A tryptophan sits on a loop near the start of the target, a WG repeat-containing protein from Alcaligenaceae, offering its broad ring to a binder. The starting design is a 64-residue minibinder with two helices and a short strand. All structures and binding outcomes here are computed, and none is measured.

Target sequence: MHVKRRVIGAILLGAALGPAQALQYWPAQEQDDAPPSYDVHGHTLAVDEQGLVYVDRQDRPVLRPFIYDNGPDFFQDGLARHVENGKMGFHDEALKVVIPARYDFAFPFRDGRAKVGMDCVQYPAGEHSSVQCKSWESIDKAGRRVEGTQSQKLSD

Starting binder: MSKKIYLIKILLKLLEIIKENSNKTYYYSDSDDDENYDPKPPDSKKRKKKMLKEIIRKMKKLLQ

In silico complex, binder last:
């Protein structure tokens, strides 16, 4: 008379662990059911309601690139810009965050250095946007401030 | 909602990105030099045209 409780499997929901209708691979495949082309790290580009996003093989968001020239930012010195919570940082080609998203604006790396700013305002100017920040610094690829930052006018 | 409506919404988001991002470059507001701090990528030209073509193609398929 040892009647044990039934095993209650929550398998019924088989909840779509990824978003069911959350994204579209980009560029769109000719066949809607064709698999996307993944890179060597198992990533591909997609678009969702928030815009362009890199996803893994399970359609999970990995990282949101900074958008430049109508697409994901380009790699310069092996790093590209990403955006998280309105801040900018840098990631590598494996989509690993190398420099956390902490800057209001970040220029791309050039010759192993990037200029980054805090408390920024952007002004549209035709084909350009001028970026004015309260403070700027130059960083290396590890995100460390480097000497040669021209901040002499902020002198007392 | 239907899958078709959701895909149209996503494609409209891409059009918004193009509108906001087209021809945009960045540089210091008070720089004395003419250097563009956001240099042109070597193979980025015509991304706008390619993206627009793909959006239109996909939209036409959805509306058939």
């Amino acid at each position: 008379m040892h009647v044990k409780r039934r095993v209650i499997g929550a398998i019924l929901l088989g909840a779509a662990l990824g978003p069911a209708q959350a994204l579209q691979y980009w560029p769109a495949q000719e066949q809607d059911d064709a698999p996307p082309s993944y890179d060597v790290h198992g990533h591909t580009l997609a678009v969702d309601e928030q815009g362009l996003v890199y996803v893994d093989r399970q359609d999970r968001p990995v990282l949101r690139p900074f958008i430049y020239d109508n697409g994901p930012d380009f790699f310069q010195d092996g790093l590209a810009r990403h955006v998280e919570n309105g801040k900018m940082g840098f990631h590598d080609e494996a989509l690993k965050v190398v420099i956390p998203a902490r800057y209001d604006f970040a220029f791309p790396f050039r010759d192993g250095r990037a200029k980054v700013g805090m408390d920024c305002v952007q002004y549209p100017a035709g084909e350009h946007s001028s970026v004015q920040c309260k403070s700027w610094e130059s960083i290396d690829k590890a995100g460390r401030r480097v000497e040669g930052t021209q901040s002499q006018k902020l002198s007392d | 909602m239907s899958k078709k409506i959701y895909l149209i919404k996503i494609l409209l988001k891409l059009l918004e990105i193009i509108k906001e991002n087209s021809n945009k470059t960045y540089y210091y507001s008070d720089s004395d030099d003419d250097e563009n701090y956001d240099p042109k990528p070597p193979d980025s030209k015509k991304r706008k045209k390619k993206m627009l073509k793909e959006i239109i193609r996909k939209m036409k398929k959805l509306l058939q």

That tryptophan is the target's Trp26. Every change below is in the binder, and each mutant is built from and compared with the baseline, the best design so far.

Problem: Characterise the effect of Leu14Tyr + Tyr28Asn + Asp30Asn on binding to the target.

Solution: Neutral, with predicted binding about the same, so the baseline stays. In the first helix, Tyr14 trades contact with target Trp26 for a hydrogen bond to target Asn70's backbone. Strand residue 28 loses target Lys115, but both new asparagines hydrogen-bond to target Trp136. Gains and losses may cancel.

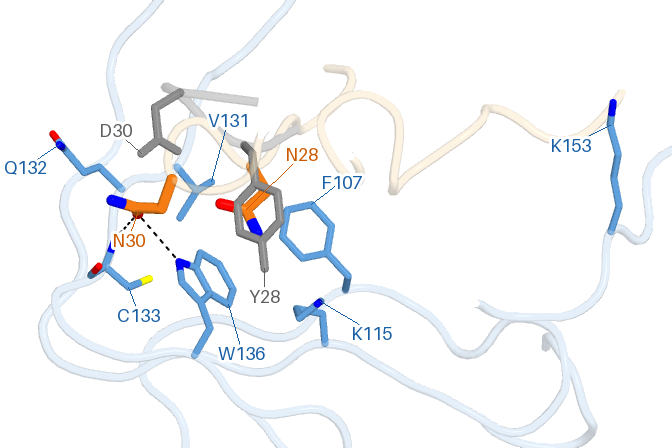
Tyr28Asn and Asp30Asn near target Lys115, Gln132 and Trp136, with old side chains gray, new ones orange and target residues blue. Each close-up shows one of several predicted models, with close polar atoms joined by dashes; a bond that most other predictions lack is treated as absent in the text.

Problem: Does Lys3Asn + Ile17Thr + Tyr26Phe strengthen or weaken the complex?

Solution: It weakens the predicted complex and is set aside. Helix positions 3 and 17 lose only faint contacts. On the strand, Phe26 keeps all the tyrosine's partners, including target Phe66, Phe105 and Val131, so the contacts offer no clear explanation.

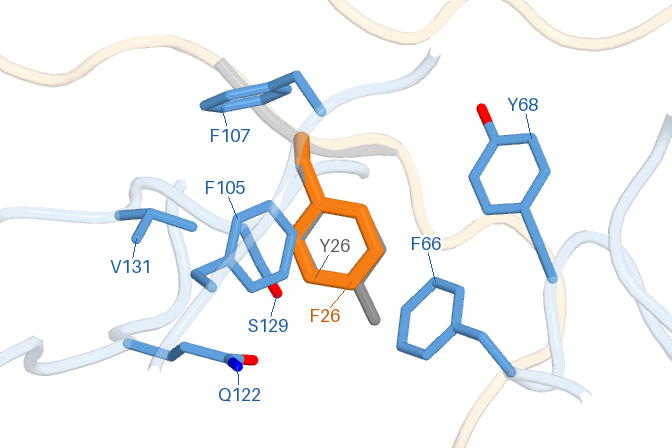
Tyr26Phe among target Phe66, Tyr68, Phe105 and Val131.

Problem: After Leu7Gln + Asn23Gly + Tyr28Glu + Asp38Val, how well does this binder bind?

Solution: Far better, the prediction says, and this becomes the baseline. Glu28 turns a hydrogen bond with target Lys115 into a salt bridge and hydrogen-bonds to target Trp136. In the loop before the strand, flexible Gly23 and its neighbour Ser22 form backbone bonds with target Asp69. Gln7's backbone bonds to target Gln24, while Val38 gives up a salt bridge to target Arg81 but stays against target Tyr68 and Pro108. No single change can claim the gain.

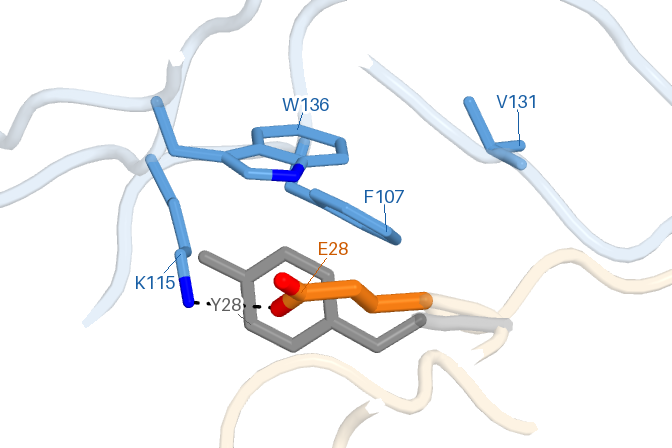
Tyr28Glu beside target Phe107, Lys115 and Trp136.

Problem: Characterise the effect of Ser22Ala + Gly23Glu + Lys40Gln on binding.

Solution: Strongly unfavourable in the prediction, so the baseline holds. Loop positions 22 and 23 lose their backbone bonds to target Asp69, and alanine lacks the hydroxyl to bond with target Asn70. The loop may need its former shape. Position 40 remains peripheral.

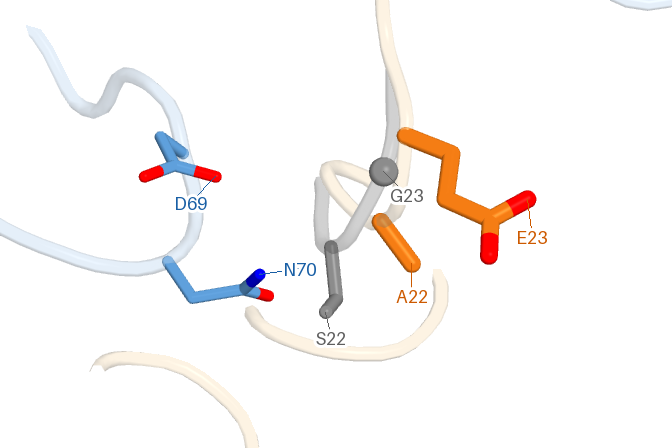
Ser22Ala and Gly23Glu near target Asp69 and Asn70.

Problem: Does Lys9Glu + Ile10Val + Leu11Asn + Lys48Arg strengthen or weaken the complex?

Solution: It greatly weakens the modelled complex and is dropped. In the first helix, the shorter Val10 no longer reaches target Glu49, and Glu9 drifts from that residue, perhaps repelled. Asn11 still only grazes target Gln24. Arg48 settles against target Asn70, but the loop's backbone bonds to target Asp69 disappear.

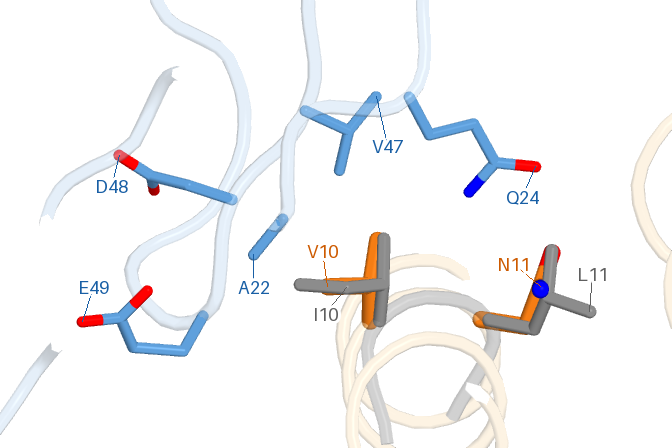
Ile10Val and Leu11Asn near target Gln24, Val47 and Glu49.

Problem: After Glu35Lys + Asn36Lys + Met51Ile, how well does this binder bind?

Solution: Probably far less well, by prediction, and the baseline stays. In the long loop, Lys35 makes no lasting contact, while Lys36 leaves target Phe107 and Lys115 to sit near target Arg110, where repulsion is likely. Binder Glu28 also loses its salt bridge. Ile51, in the second helix, keeps target Trp26 but loses Asn70.

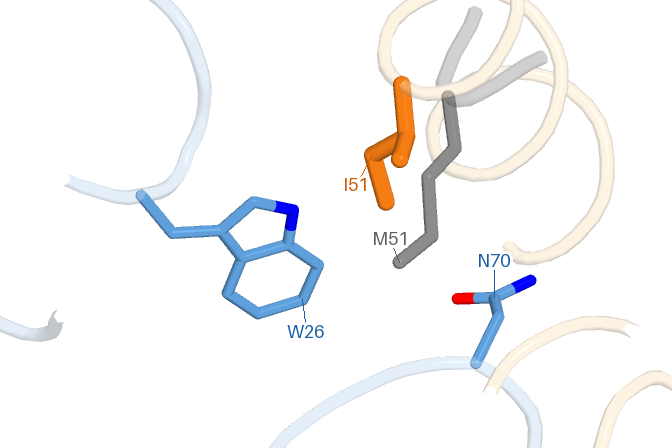
Met51Ile near target Trp26 and Asn70.

Problem: Characterise the effect of Tyr6Arg + Leu14Ala + Lys40Pro on binding.

Solution: Favourable: predicted binding improves, and all three changes enter the baseline. Arg6 still touches target Ala22, though without tyrosine's hydrogen bond. Ala14 keeps target Trp26 and Val47, and binder Ile10 now also reaches target Ala22 and Leu23, suggesting that the first helix settles more snugly. Pro40 makes little contact but might stiffen its loop.

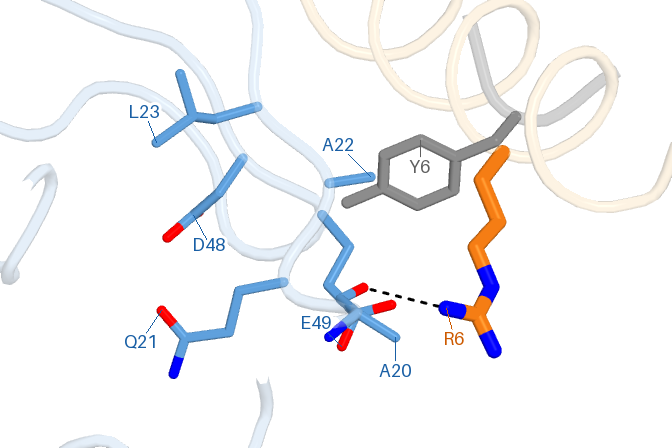
Tyr6Arg near target Ala22, Leu23 and Glu49.

Problem: Does Lys24Tyr + Asn36Thr + Pro39Met + Lys58His strengthen or weaken the complex?

Solution: It sharply weakens the predicted complex and is not kept. Tyr24 meets target His128, and His58, in the second helix, adds target Gln24, Trp26 and Ala28. Met39 retains its backbone bond to target Tyr68. However, Thr36 loses most of asparagine's contact, and the binder shifts, parting its first helix from several hydrophobic partners.

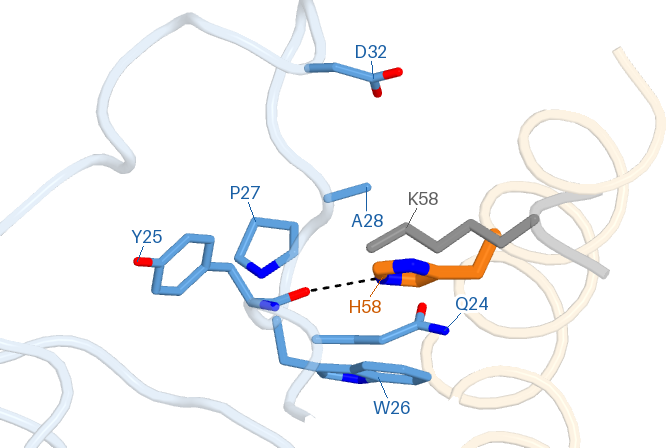
Lys58His beside target Gln24, Tyr25, Trp26 and Ala28.

Problem: After Asn21Gly + Lys24His + Lys50Thr + Lys58His, how well does this binder bind?

Solution: It is expected to bind far less well, leaving the baseline in place. His58 makes the same additions, His24 pairs backbones with target Ser129, and position 50 stays off the interface. Gly21 loses contact with target Ile67, and binder Ser22 loses its bond to target Asn70. Glycine may loosen the helix end.

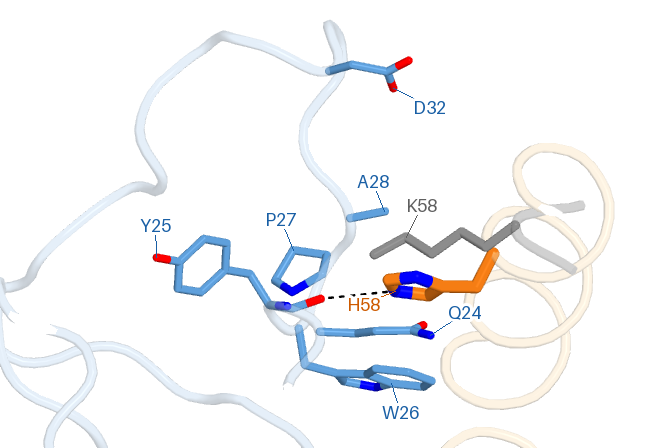
Lys58His near target Gln24, Trp26 and Ala28.

Problem: Characterise the effect of Leu11Lys + Tyr27Phe + Ile55Gln on binding.

Solution: Very unfavourable for predicted binding, and the mutant is discarded. In the baseline, Leu11 touches target Gln24, Tyr27 lies against target His128, and Ile55 has no lasting target contact. The mutant has no reliable placement to inspect, though replacing two hydrophobic helix residues could disturb the binder's own fold.

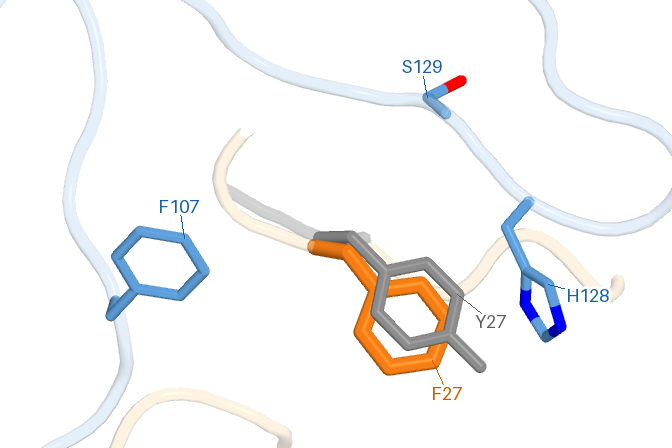
Tyr27Phe with target Phe107, His128 and Ser129.

Problem: Does Ser22Gly + Glu28Lys + Asp30Leu + Asp32Asn strengthen or weaken the complex?

Solution: It weakens the modelled complex considerably, so the baseline stands. Lys28 pairs with the target strand's backbone but loses target Lys115 and Trp136, as might follow from reversing the charge. Gly22 loses target Asp69. Leu30 gains contacts around target Gln132, apparently too little compensation, and Asn32 stays clear of the target.

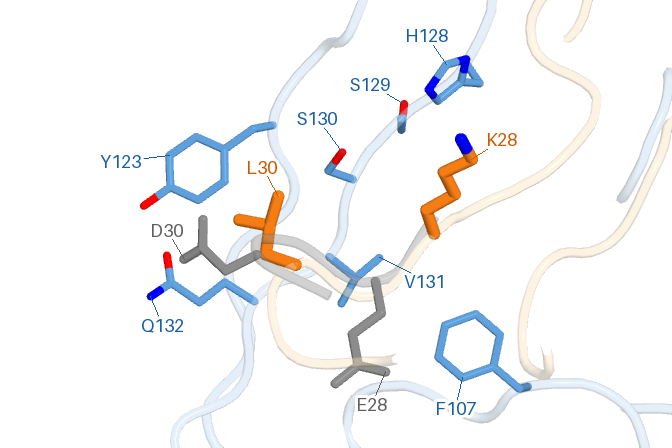
Glu28Lys and Asp30Leu near target Ser129, Val131 and Gln132.

Problem: After Arg6Met + Asn21Ile + Val38Phe + Pro40Met, how well does this binder bind?

Solution: Far less well in the prediction, and it is dropped. In the baseline, Arg6 touches target Ala22, Asn21 touches target Ile67, and Val38 fits against target Tyr68, Phe74 and Pro108. Phenylalanine might crowd that spot, but the mutant cannot be placed with confidence, so the cause is unknown.

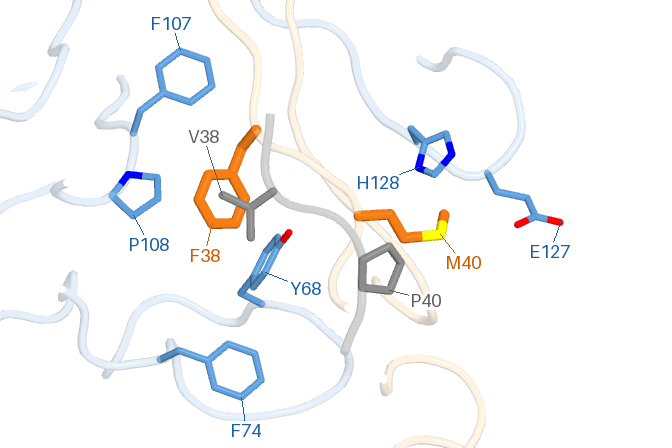
Val38Phe and Pro40Met with target Tyr68, Phe74 and Pro108.

Problem: Characterise the effect of Ile10Asn + Tyr26Asn + Ser44Ala on binding.

Solution: Predicted binding suffers badly, and the baseline is retained. Asn10 loses most of isoleucine's partners, including target Leu23 and Val47, while Asn26 leaves target Phe66, Phe105 and Val131. Small polar groups probably suit these hydrophobic patches poorly. Ala44 gives up bonds to target Asp69 and Asn70, and the whole binder moves.

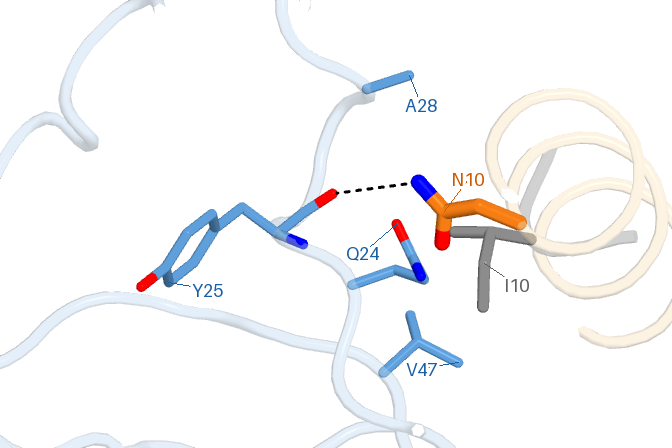
Ile10Asn near target Gln24, Tyr25 and Val47, with the old binder laid onto the new pose.

Problem: Does Ile18Met + Tyr27Gly + Glu28Asp + Lys48Arg strengthen or weaken the complex?

Solution: It greatly weakens the computed complex and is set aside. Met18 only brushes target Trp26, which isoleucine rested against. Gly27 keeps the strand pairing but loses target His128. The shorter Asp28 holds the salt bridge yet misses the hydrogen bond to target Trp136. Arg48 again meets target Asn70, while binder Ser22 loses its bonds.

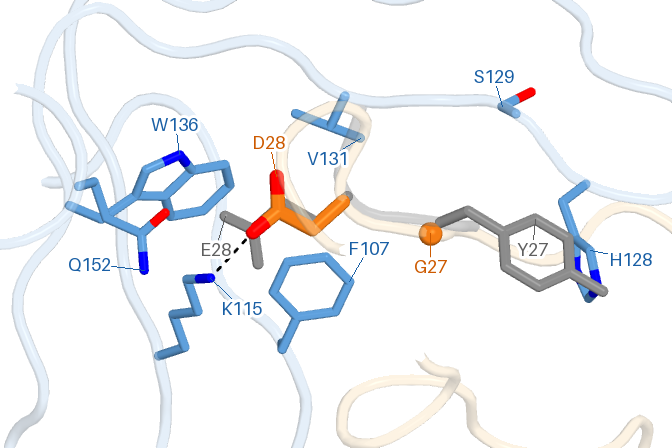
Glu28Asp and Tyr27Gly near target Lys115, His128 and Trp136.

Problem: After Ile18Ala + Ser29Val + Val38Trp + Leu62Phe, how well does this binder bind?

Solution: The prediction is far weaker binding, so the baseline stays. Ala18 falls short of target Trp26. Trp38 leaves target Phe74 for Phe107 and Arg110, perhaps because it is too bulky for valine's place. Val29 adds contact along the target strand, and Phe62 lies off the interface.

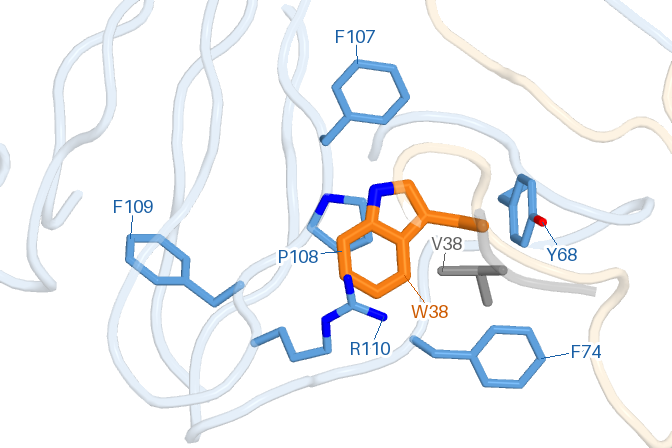
Val38Trp among target Tyr68, Phe74, Phe107 and Arg110.

Problem: Characterise the effect of Ser22Lys + Tyr26Phe + Met51Leu on binding.

Solution: Strongly unfavourable as modelled, and nothing is carried forward. Lys22 loses the bonds to target Asp69 and Asn70, and binder Gly23 lets go too. Phe26 keeps target Phe66 and Phe105 but loses Val131. Leu51 stays on target Trp26 while leaving Asn70. The disrupted loop is a plausible contributor.

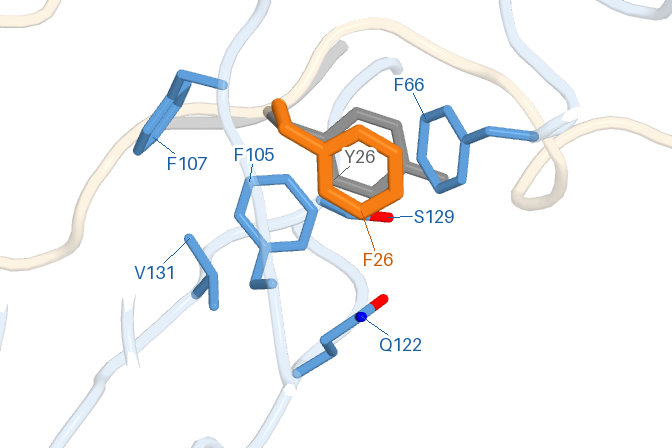
Tyr26Phe beside target Phe66, Phe105 and Val131.

Problem: Does Gly23Lys + Thr25Leu + Ser29Gly + Lys58Arg strengthen or weaken the complex?

Solution: It markedly weakens the predicted complex, and the baseline holds. Lys23 abandons target Asp69 for His128. Leu25 loses backbone pairing with target Glu127 and Ser129, and Gly29 loses it with target Val131. Fraying at both ends of the strand may outweigh Arg58's added contacts with target Gln24, Pro27 and Asp32.

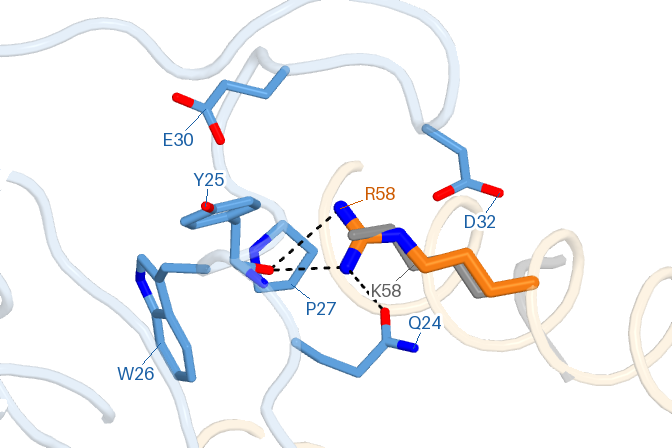
Lys58Arg near target Gln24, Tyr25, Pro27 and Asp32.

Problem: After Arg6Glu + Ala14Arg + Thr25Val + Glu54Asp, how well does this binder bind?

Solution: Probably about as well as before, by prediction, so the baseline is unchanged. Val25, branched like threonine, preserves the strand pairing and touches target His128. Glu6 keeps target Ala22 despite the charge reversal, and Arg14 trades target Trp26 for a hydrogen bond to Gln24. Asp54 avoids glutamate's close approach to target Asp32.

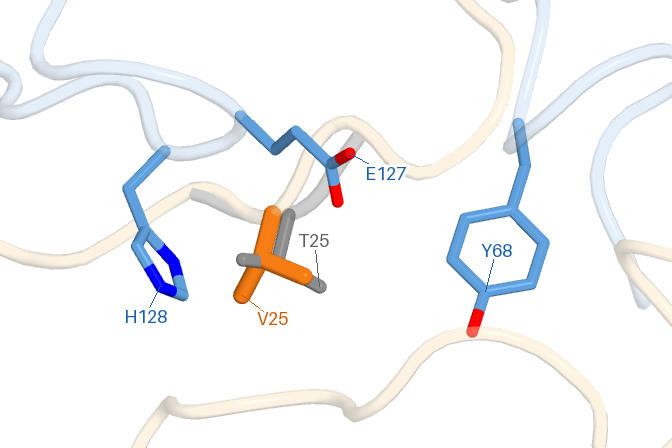
Thr25Val near target Glu127 and His128.

The best design carries Tyr6Arg + Leu7Gln + Leu14Ala + Asn23Gly + Tyr28Glu + Asp38Val + Lys40Pro. It is predicted to bind far better than the start, with a confidently modelled interface.

Final binder: MSKKIRQIKILLKALEIIKENSGKTYYESDSDDDENYVPPPPDSKKRKKKMLKEIIRKMKKLLQ

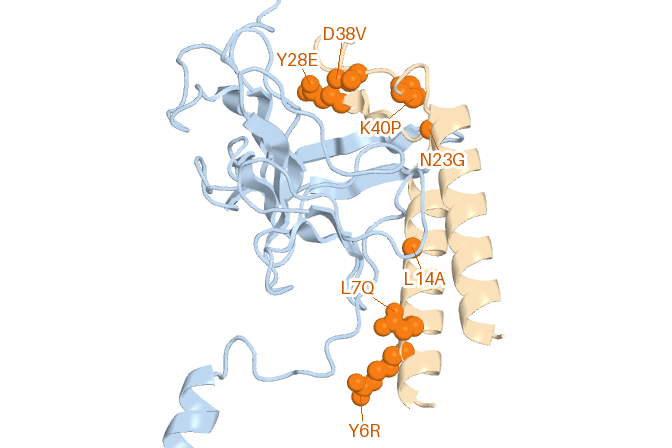
The final complex, with the target pale blue, the binder pale orange and side chains that differ from the start as orange spheres.

Because every mutant combines changes, the preferences at single positions are inferences. The predictions favour a binder strand at positions 25 to 29 paired with target Glu127, Ser129 and Val131. On it, they favour threonine or valine at 25, tyrosine at 26 against target Phe66 and Phe105, tyrosine at 27 against target His128, and glutamate at 28 reaching target Lys115 and Trp136. Binder Ser22 and Gly23 hold the preceding loop to target Asp69 and Asn70.

Hydrophobic side chains carry much of the rest: binder Ile10 against target Leu23 and Val47, binder Ile18 and Met51 against target Trp26, and a compact binder Val38 against target Tyr68, Phe74 and Pro108. Binder positions 6 and 14 accept varied side chains. The predictions argue against lysine at binder positions 28 and 36, large rings at 38, small polar residues at 10 and 26, and extra contacts gained at the expense of the loop and strand hydrogen bonds.